# Substitutions in a minibinder against a Leptospira acyltransferase

The target was an acyltransferase from Leptospira, possibly a single domain of the full protein. Its site comprised a strand from Asp10 to Ile15, the loop that follows, and nearby nonpolar residues including Ile21 and Val27.

Target sequence: MGRLYLYGADGEIRIGNDCSINTNVVVGGSGGLISIGNDVLIGPNVVLRTADHGTELGELMRKQRHKRGTIIIEDDVWIASNVVVTKDVKISVGSVIAAGAVVTRDTEPYSVNAGIPAKKIGMRRK

Starting binder, 88 residues: HHDGRELRFELDLSRPDEVIVRIHLSPSANPPTDREVLDQIREIARRPRRAGRESRVMATLNLLLAVAQDAFPDLDPAAVERVRREFQ

Structure prediction before any mutation:
Amino acid sequence: MGRLYLYGADGEIRIGNDCSINTNVVVGGSGGLISIGNDVLIGPNVVLRTADHGTELGELMRKQRHKRGTIIIEDDVWIASNVVVTKDVKISVGSVIAAGAVVTRDTEPYSVNAGIPAKKIGMRRK
Amino acid sequence: HHDGRELRFELDLSRPDEVIVRIHLSPSANPPTDREVLDQIREIARRPRRAGRESRVMATLNLLLAVAQDAFPDLDPAAVERVRREFQ
Repeated sequence: MGRLYLYGADGEIRIGNDCSINTNVVVGGSGGLISIGNDVLIGPNVVLRTADHGTELGELMRKQRHKRGTIIIEDDVWIASNVVVTKDVKISVGSVIAAGAVVTRDTEPYSVNAGIPAKKIGMRRK
Repeated sequence: HHDGRELRFELDLSRPDEVIVRIHLSPSANPPTDREVLDQIREIARRPRRAGRESRVMATLNLLLAVAQDAFPDLDPAAVERVRREFQ
């Protein structure tokens, strides 16, 4: 028995206190979970992708099921302009994500992260 | 009969330390117009204000608009920006 694709999808966004979320933020794959803690800053043109297409060889990607997931942005995080965050990423408390980065892995608390793919380049200073 | 989609939001303000938005995207024989989508967003984004959580209004609005633009790529950008300005 084959599985039917469901085109209707439920998603959830949780937002803590005192967040600033700028314009042109894009939420791709609206059927996933986004959890945003307190005191979070998200710059303009940030993309939060909660789903991907399947990429298995032997089937057209447009016919493969979407793989949905979660993005967690903890307290006191700053995501600068034009950042992309992919599914199943936790941006840990106090992290900084430099402009233009592509975040594909969890960050360490209080780290500064940059690049494509994003990597820790330092720690926040006292 | 259209193969359109309907987008519906549910807002949960029961916890003082968060706003929860639940998103329902389902097939619809009678899909909404741009105005109907944006009117729902206006109504929902005002709720944190009435609950005394003014600092949450713009963040909630911008995320709702982002979800709507993802679900409906042809949503009129000028109308989206007009909604955003109404809340500033």

The binder's second strand paired with the target strand through backbone hydrogen bonds, and its second helix lay alongside. All structures and outcomes were computed, with nothing measured experimentally. Each trial was made on, and compared with, the template: the best design up to that point. Substituted positions always belong to the binder.

## Trial 1: His24→Arg and Val67→Ile

With His24→Arg and Val67→Ile, the binder was predicted to bind less strongly. In the template, His24 hydrogen-bonded to target Asp10, and Val67 rested against target Val27. The variant could not be placed reliably, so neither its contacts nor the responsible substitution could be identified. The starting design remained the template.

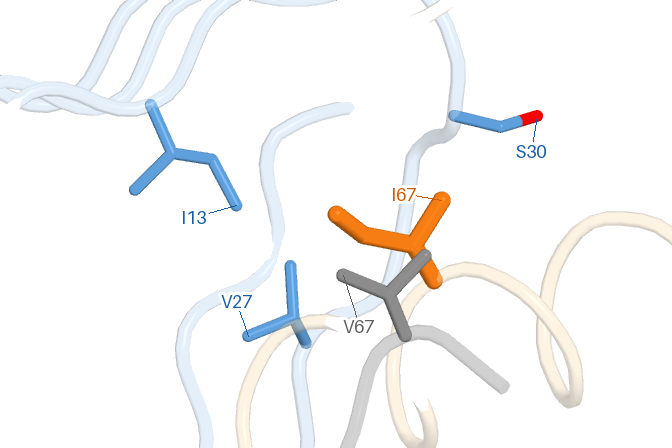
Val67→Ile near target Ile13, Val27 and Ser30, with the old side chain gray, the new one orange and target residues blue. Here and below, any dashes link polar atoms that lie close in one sampled model; a bond that most other predictions lack is treated as absent in the text.

## Trial 2: Arg56→Met

When Arg56→Met was made, predicted binding went up. Arginine had hydrogen-bonded to target Asn17 and the Gly16 backbone, whereas methionine simply lay against Gly16. Those bonds may not have repaid the cost of partly burying a charge against this loop. Met56 was carried forward.

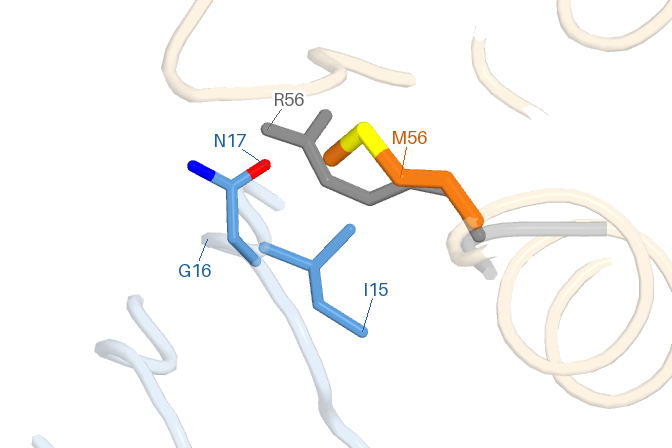
Arg56→Met beside target Ile15, Gly16 and Asn17.

## Trial 3: Asp70→Leu

Per the model, Asp70→Leu probably lowered affinity by a large margin. Aspartate had touched target Val27, which might seem a good partner for leucine, but the variant had no dependable bound arrangement. A short polar side chain may better suit this spot near target Gly28 and Ser30. Asp70 stayed.

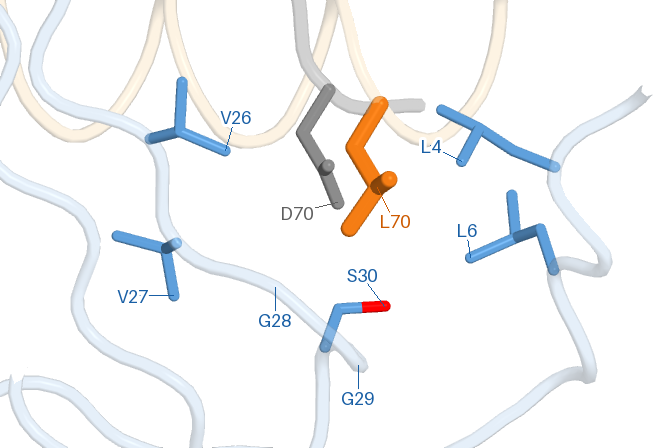
Asp70→Leu with target Leu4, Leu6 and Val26 through Ser30.

## Trial 4: Glu18→Arg and Ile23→Met

Modelled with the target, the Glu18→Arg, Ile23→Met variant seemed no different as a binder. Position 18 only grazed the target with either charge. Met23 kept the backbone bond to target Gly11 and the packing on Gly11 and Ile13, and also reached Glu12. The strand pairing survived, which may explain the small effect. Neither substitution was kept.

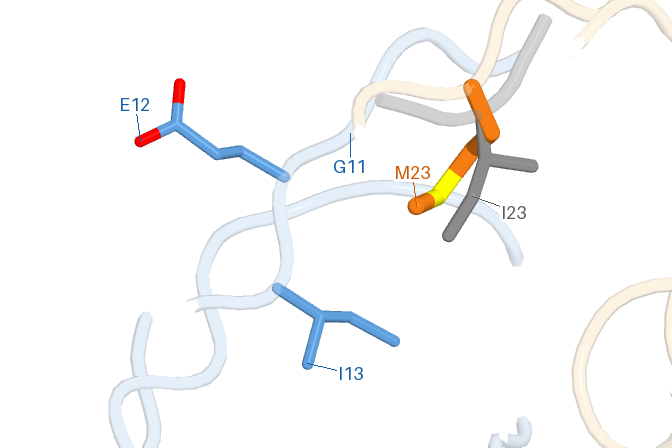
Ile23→Met against target Gly11, Glu12 and Ile13.

## Trial 5: Asn62→Gln

Asn62→Gln was tried, and binding rose, per the model. Both amides touched target Ile21 and hydrogen-bonded to its backbone, so the contacts alone did not explain the gain. Glutamine's extra methylene may have let the helix make that bond with less strain. Gln62 joined the template.

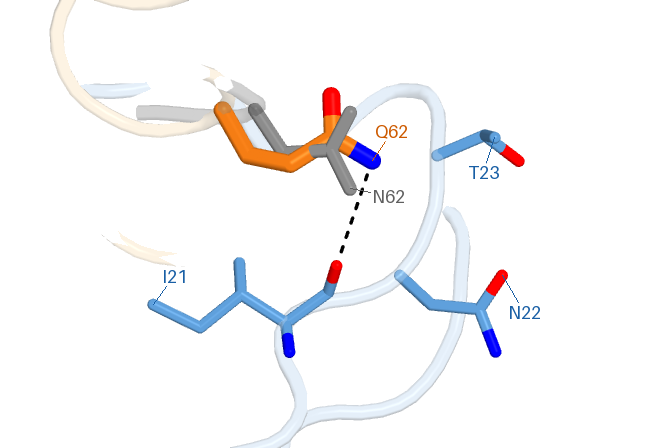
Asn62→Gln near target Ile21, Asn22 and Thr23.

## Trial 6: Glu18→Leu and Arg82→Ala

Carrying Glu18→Leu and Arg82→Ala, the binder was expected to bind more strongly. Where glutamate had only skimmed the surface, leucine settled against target Arg14 and Ile15, and binder Val19 gained packing on Ile15. Position 82 made no lasting contact in either form. Leucine plausibly suited the nonpolar stem of Arg14 and its neighbour, but its contribution was not isolated. Both substitutions were kept.

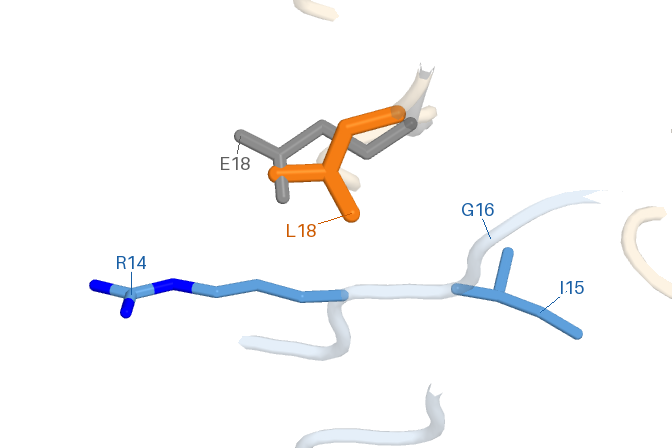
Glu18→Leu beside target Arg14, Ile15 and Gly16.

## Trial 7: Pro27→Phe and Ala66→Val

After Pro27→Phe and Ala66→Val, predicted binding went down sharply. Proline had leaned on target Leu6, while phenylalanine merely brushed Tyr7. Position 66 moved from target Val27 to Val25 and Val26, and binder Ser55 lost its hold on target Asn17 and Asp18. The branched valine may have nudged the helix, though either substitution could have been responsible. Both were discarded.

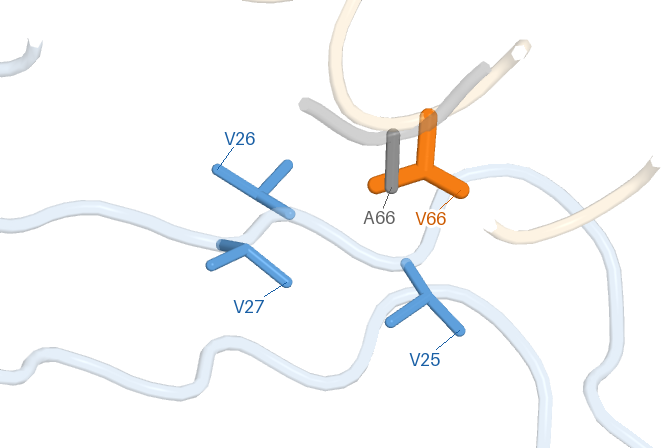
Ala66→Val against target Val25, Val26 and Val27.

## Trial 8: Ser55→Pro and Leu63→Ile

In the model, Ser55→Pro with Leu63→Ile probably left affinity about the same. Proline, which has no backbone NH or hydroxyl, gave up serine's hydrogen bonds to target Asn17 and Asp18. Ile63 still met target Ile13, Ile15 and Ile21 but no longer reached Ile36. New packing by binder Met56 and Ala66 may have offset these and other losses; the serine's bonds were apparently not indispensable. The template was unchanged.

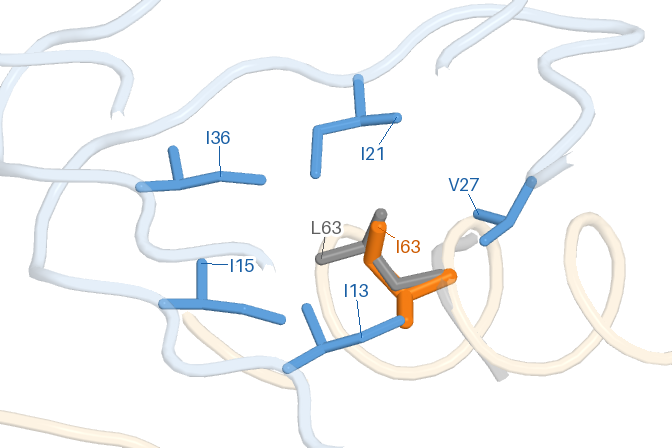
Leu63→Ile among target Ile13, Ile15, Ile21, Val27 and Ile36.

## Trial 9: Met56→Gln

The modelled Met56→Gln variant appeared to bind about as well as the template. Methionine had covered target Gly16 and Asn17; glutamine touched and hydrogen-bonded to Asn17, while binder Ala66 lost contact with target Val27. Since a polar, neutral residue matched methionine, the earlier gain may have come from removing arginine's charge. Met56 remained.

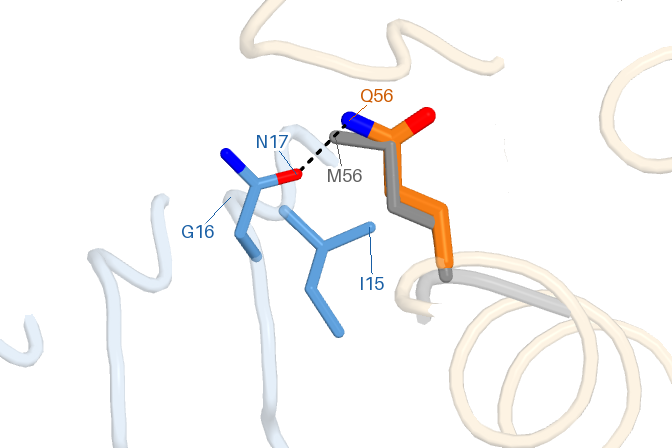
Met56→Gln near target Ile15, Gly16 and Asn17.

## Trial 10: Ser55→Lys and Thr60→Ile

Ser55→Lys and Thr60→Ile were tried together, and computed binding dropped steeply. Lysine made none of serine's contacts with target Asn17 and Asp18. Ile60 pressed on target Ile15, which threonine had scarcely reached, but the binder shifted, and its Leu18, Val19 and Ile23 lost packing along the target strand. That displacement probably outweighed the local gain. Neither substitution was retained.

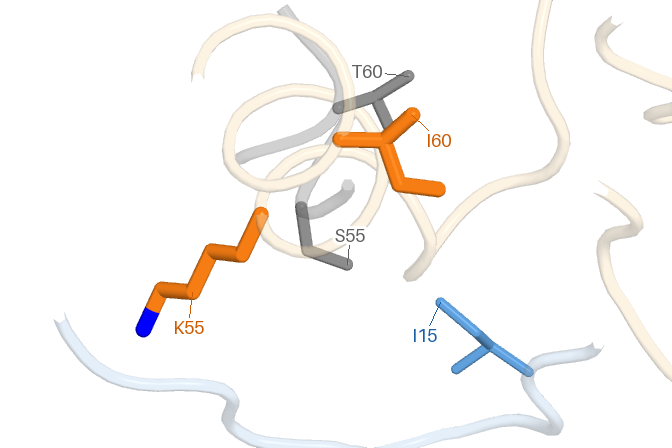
Ser55→Lys and Thr60→Ile near target Ile15, with the old binder laid onto the new pose.

## Trial 11: Arg22→Ala and Pro27→Asp

Edited by Arg22→Ala and Pro27→Asp, the binder was predicted to bind far less strongly. Alanine could not form arginine's salt bridge with target Glu12 and touched Leu6 instead. Asp27 lost proline's contact with that leucine, and binder Ser55 lost its hydrogen bonds. Removing the charge pair was a plausible cause, although both proline replacements had also accompanied large losses. The template stood.

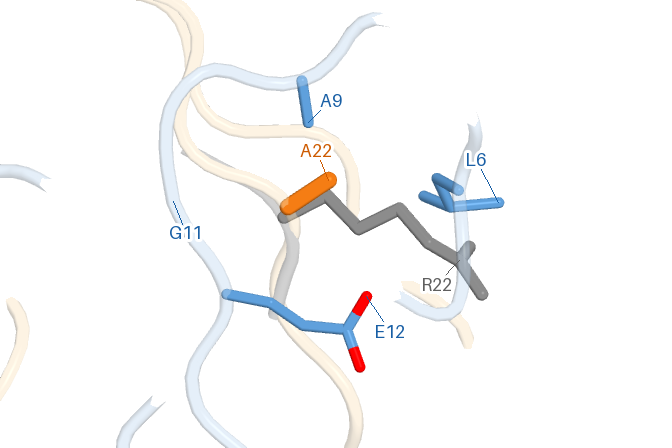
Arg22→Ala with target Leu6, Ala9, Gly11 and Glu12.

## Trial 12: Leu18→Lys and Ala59→Leu

When Leu18→Lys and Ala59→Leu were made, expected binding went down greatly. Lysine gave up leucine's packing on target Arg14 and Ile15. Leu59 added target Ile21 to alanine's contact with Cys19, but binder Ser55 lost its bonds to the target loop. Extra bulk at 59 may have propped the helix away, though the two effects could not be separated. Both were rejected.

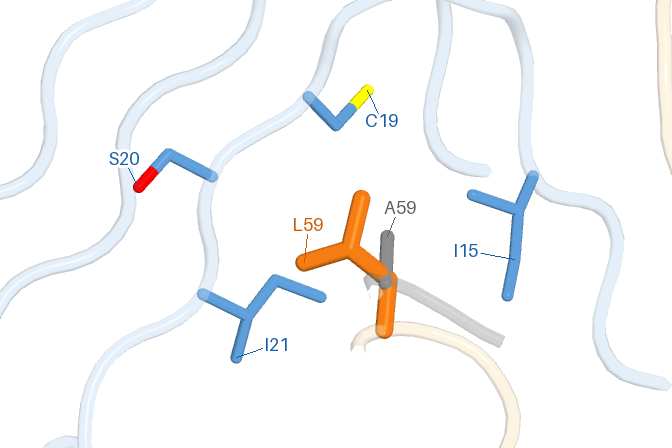
Ala59→Leu against target Ile15, Cys19, Ser20 and Ile21.

## Trial 13: His24→Arg and Ser55→Tyr

According to the model, His24→Arg with Ser55→Tyr probably lowered affinity substantially. Position 24 made only glancing contacts before and after, with no salt bridge from arginine to target Asp10. Tyrosine kept a hydrogen bond to target Asn17 but lost Asp18, and binder Leu63 drew away from target Ile36. The ring may have been too large beside the loop, but Arg24 had also appeared in a weaker design before. Neither was adopted.

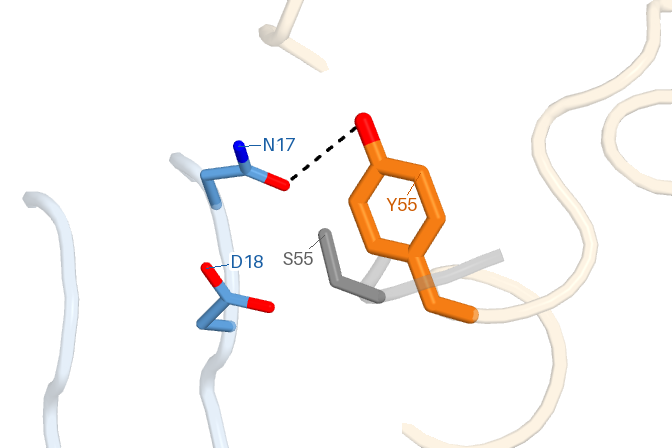
Ser55→Tyr beside target Asn17 and Asp18.

## Trial 14: Pro48→Ile and Leu63→Met

In the modelled complex, the Pro48→Ile, Leu63→Met variant was seemingly a stronger binder. Position 48 had no persistent target contact either way. Met63 kept leucine's contacts with target Ile13, Ile15, Ile21 and Ile36 and extended to Ile34, suggesting that a long, flexible side chain fitted this isoleucine cluster. Binder Ala59 and Thr60 gained packing, and Asp70 bonded to the target Ser30 backbone, while binder Val19 and Arg84 lost packing. An indirect contribution from Ile48 could not be excluded. Both substitutions entered the template.

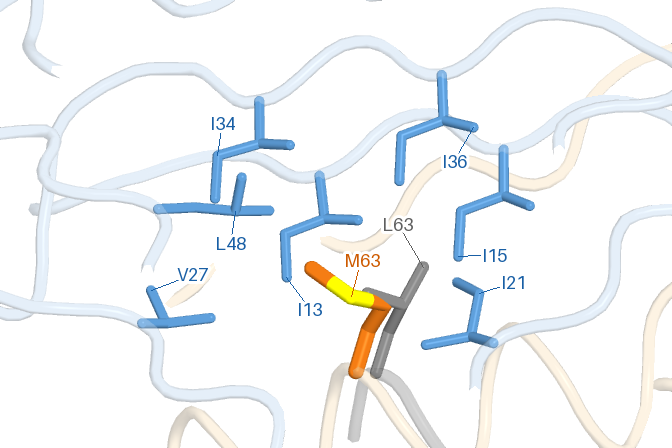
Leu63→Met among target Ile13, Ile15, Ile21, Val27, Ile34, Ile36 and Leu48.

## Trial 15: Leu18→Val and Arg22→Glu

Leu18→Val and Arg22→Glu were tried; binding dropped heavily, per the model. The binder docked differently, with position 18 leaving target Arg14 for Tyr5 and Tyr7, and Glu22 forming a salt bridge with target Arg3. In the original arrangement, glutamate would have faced the like charge of target Glu12, which may have driven the move. The template was retained.

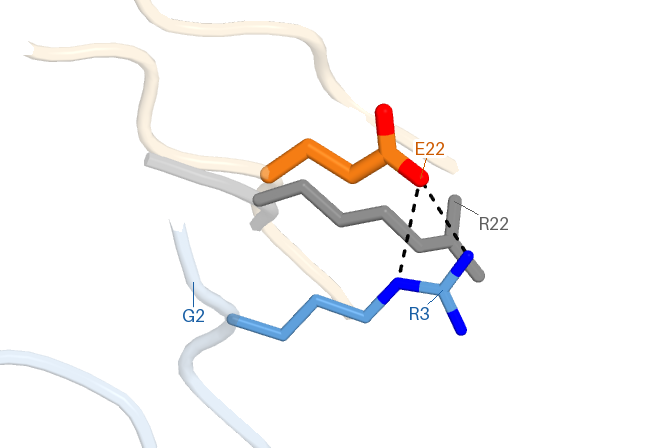
Arg22→Glu near target Gly2 and Arg3, with the old binder laid onto the new pose.

## Trial 16: Ile23→Thr

With Ile23→Thr, the binder was predicted to bind about as strongly. Threonine lost the packing on target Gly11 and Ile13 and the backbone bond to Asp10. It kept the backbone pairing with Gly11 and added a side-chain hydrogen bond there, while binder Leu25 picked up target Ala9. These exchanges apparently balanced, and Ile23 stayed.

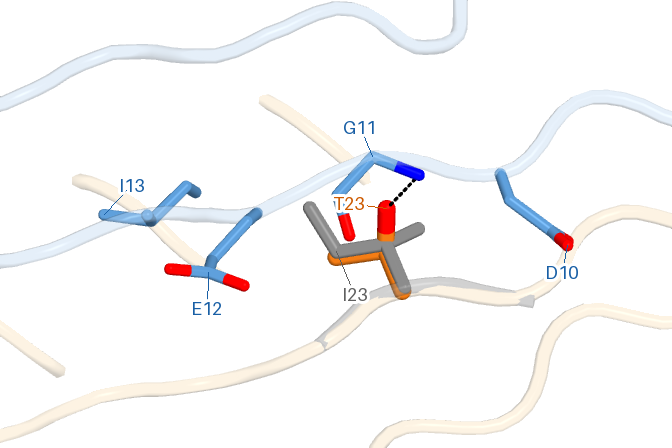
Ile23→Thr along target Asp10, Gly11, Glu12 and Ile13.

## Trial 17: Met56→Trp and Thr60→Met

On making Met56→Trp and Thr60→Met, computed binding stayed roughly level. Tryptophan extended the contact with target Gly16 and Asn17 to Ile15 and added hydrogen bonding to the target backbone. Met60 reached target Ile13 as well as Ile15. However, binder Met63 lost target Ile15, and binder Ser55 lost its backbone bond to target Asp18, so the larger residues may only have displaced existing contacts. Neither was kept.

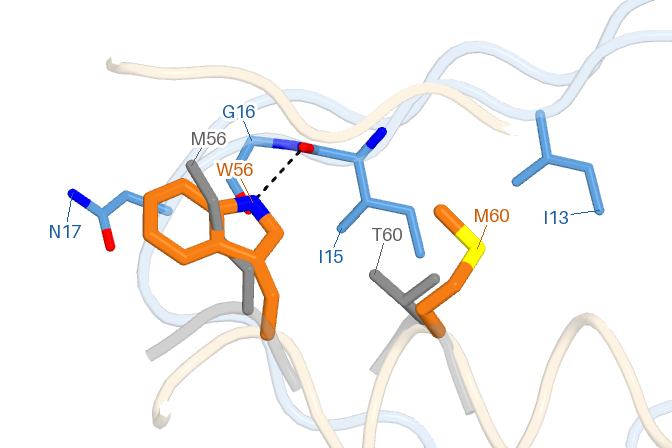
Met56→Trp and Thr60→Met over target Ile13, Ile15, Gly16 and Asn17.

## Trial 18: Asp17→Gln and Ile23→His

Per the model, Asp17→Gln with Ile23→His probably did little to affinity. Glutamine hydrogen-bonded to target Asn17, which aspartate had only grazed. His23 stayed paired with target Gly11 but lost Asp10 and Ile13, and binder Thr60 and Val67 lost packing. The new bond may have compensated, and position 23 again seemed tolerant. The template did not change.

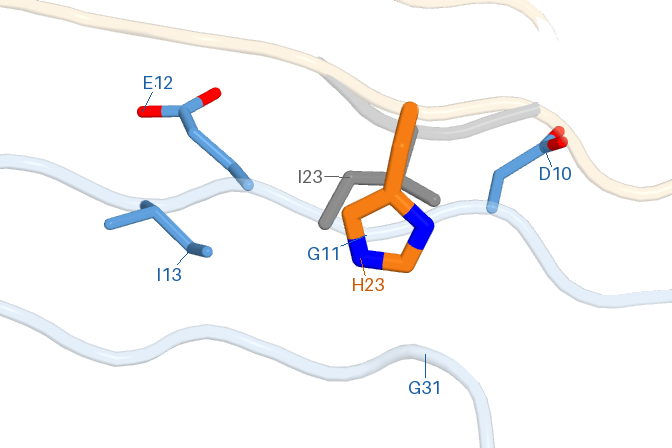
Ile23→His near target Asp10 through Ile13 and Gly31.

## Trial 19: Leu25→His

Modelled in complex, the Leu25→His variant looked much the same as a binder. Both residues hydrogen-bonded to target Asp10 through their own backbone, an interaction that needs no particular side chain. Histidine's added packing on Asp10 brought no evident benefit, and Leu25 remained.

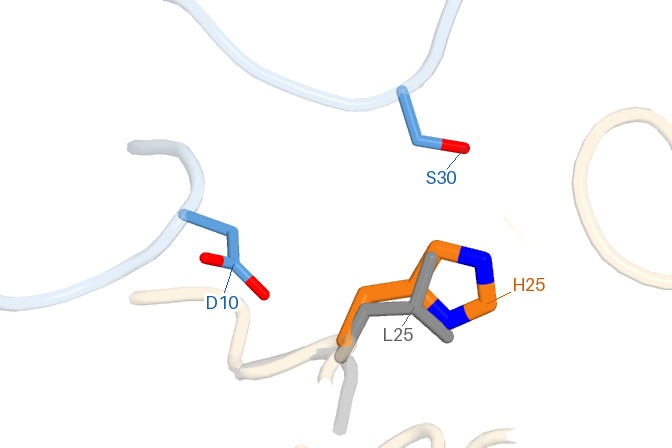
Leu25→His near target Asp10 and Ser30.

## The final design

The best design came from trial 14 and carried Glu18→Leu, Pro48→Ile, Arg56→Met, Asn62→Gln, Leu63→Met and Arg82→Ala. It was predicted to bind far better than the starting binder, with a confidently modelled interface.

Final sequence: HHDGRELRFELDLSRPDLVIVRIHLSPSANPPTDREVLDQIREIARRIRRAGRESMVMATLQMLLAVAQDAFPDLDPAAVEAVRREFQ

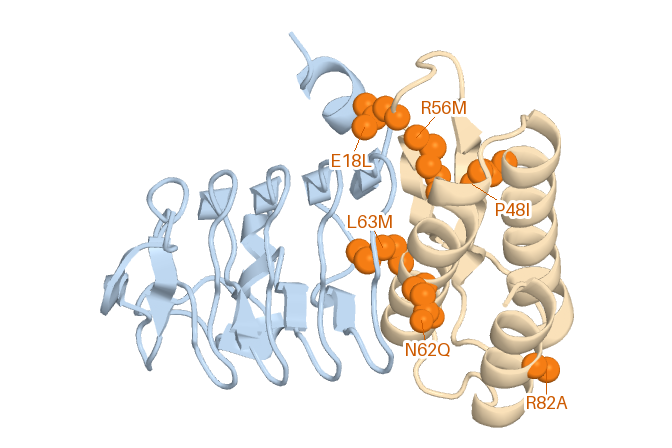
The whole final complex, with the target pale blue, the binder pale orange and side chains that differ from the start as orange spheres.

## What the target wants from a binder

The predictions favored a strand whose positions 19, 21 and 23 paired by backbone with target Ile15, Ile13 and Gly11. Beside that pairing, they favored leucine at 18 against target Arg14 and arginine at 22 opposite target Glu12, though both were tested only alongside other substitutions. Positions 23 and 25 tolerated polar side chains.

On the helix, the best predicted arrangement placed a flexible, nonpolar methionine at 63 in the target's isoleucine cluster, with small alanines at 59 and 66. The model preferred an uncharged residue at 56, glutamine at 62 to reach the target Ile21 backbone, and aspartate at 70, which hydrogen-bonded to target Ser30.

The clearest substitution to avoid was leucine at 70. Less certainly, because they came in pairs, the predictions disfavored removing or reversing the charge at 22, lysine or valine at 18, arginine at 24, replacing Pro27, lysine or tyrosine at 55, isoleucine at 60, and added bulk at 59 or 66. Extra local contact often brought no predicted gain when the rest of the interface loosened.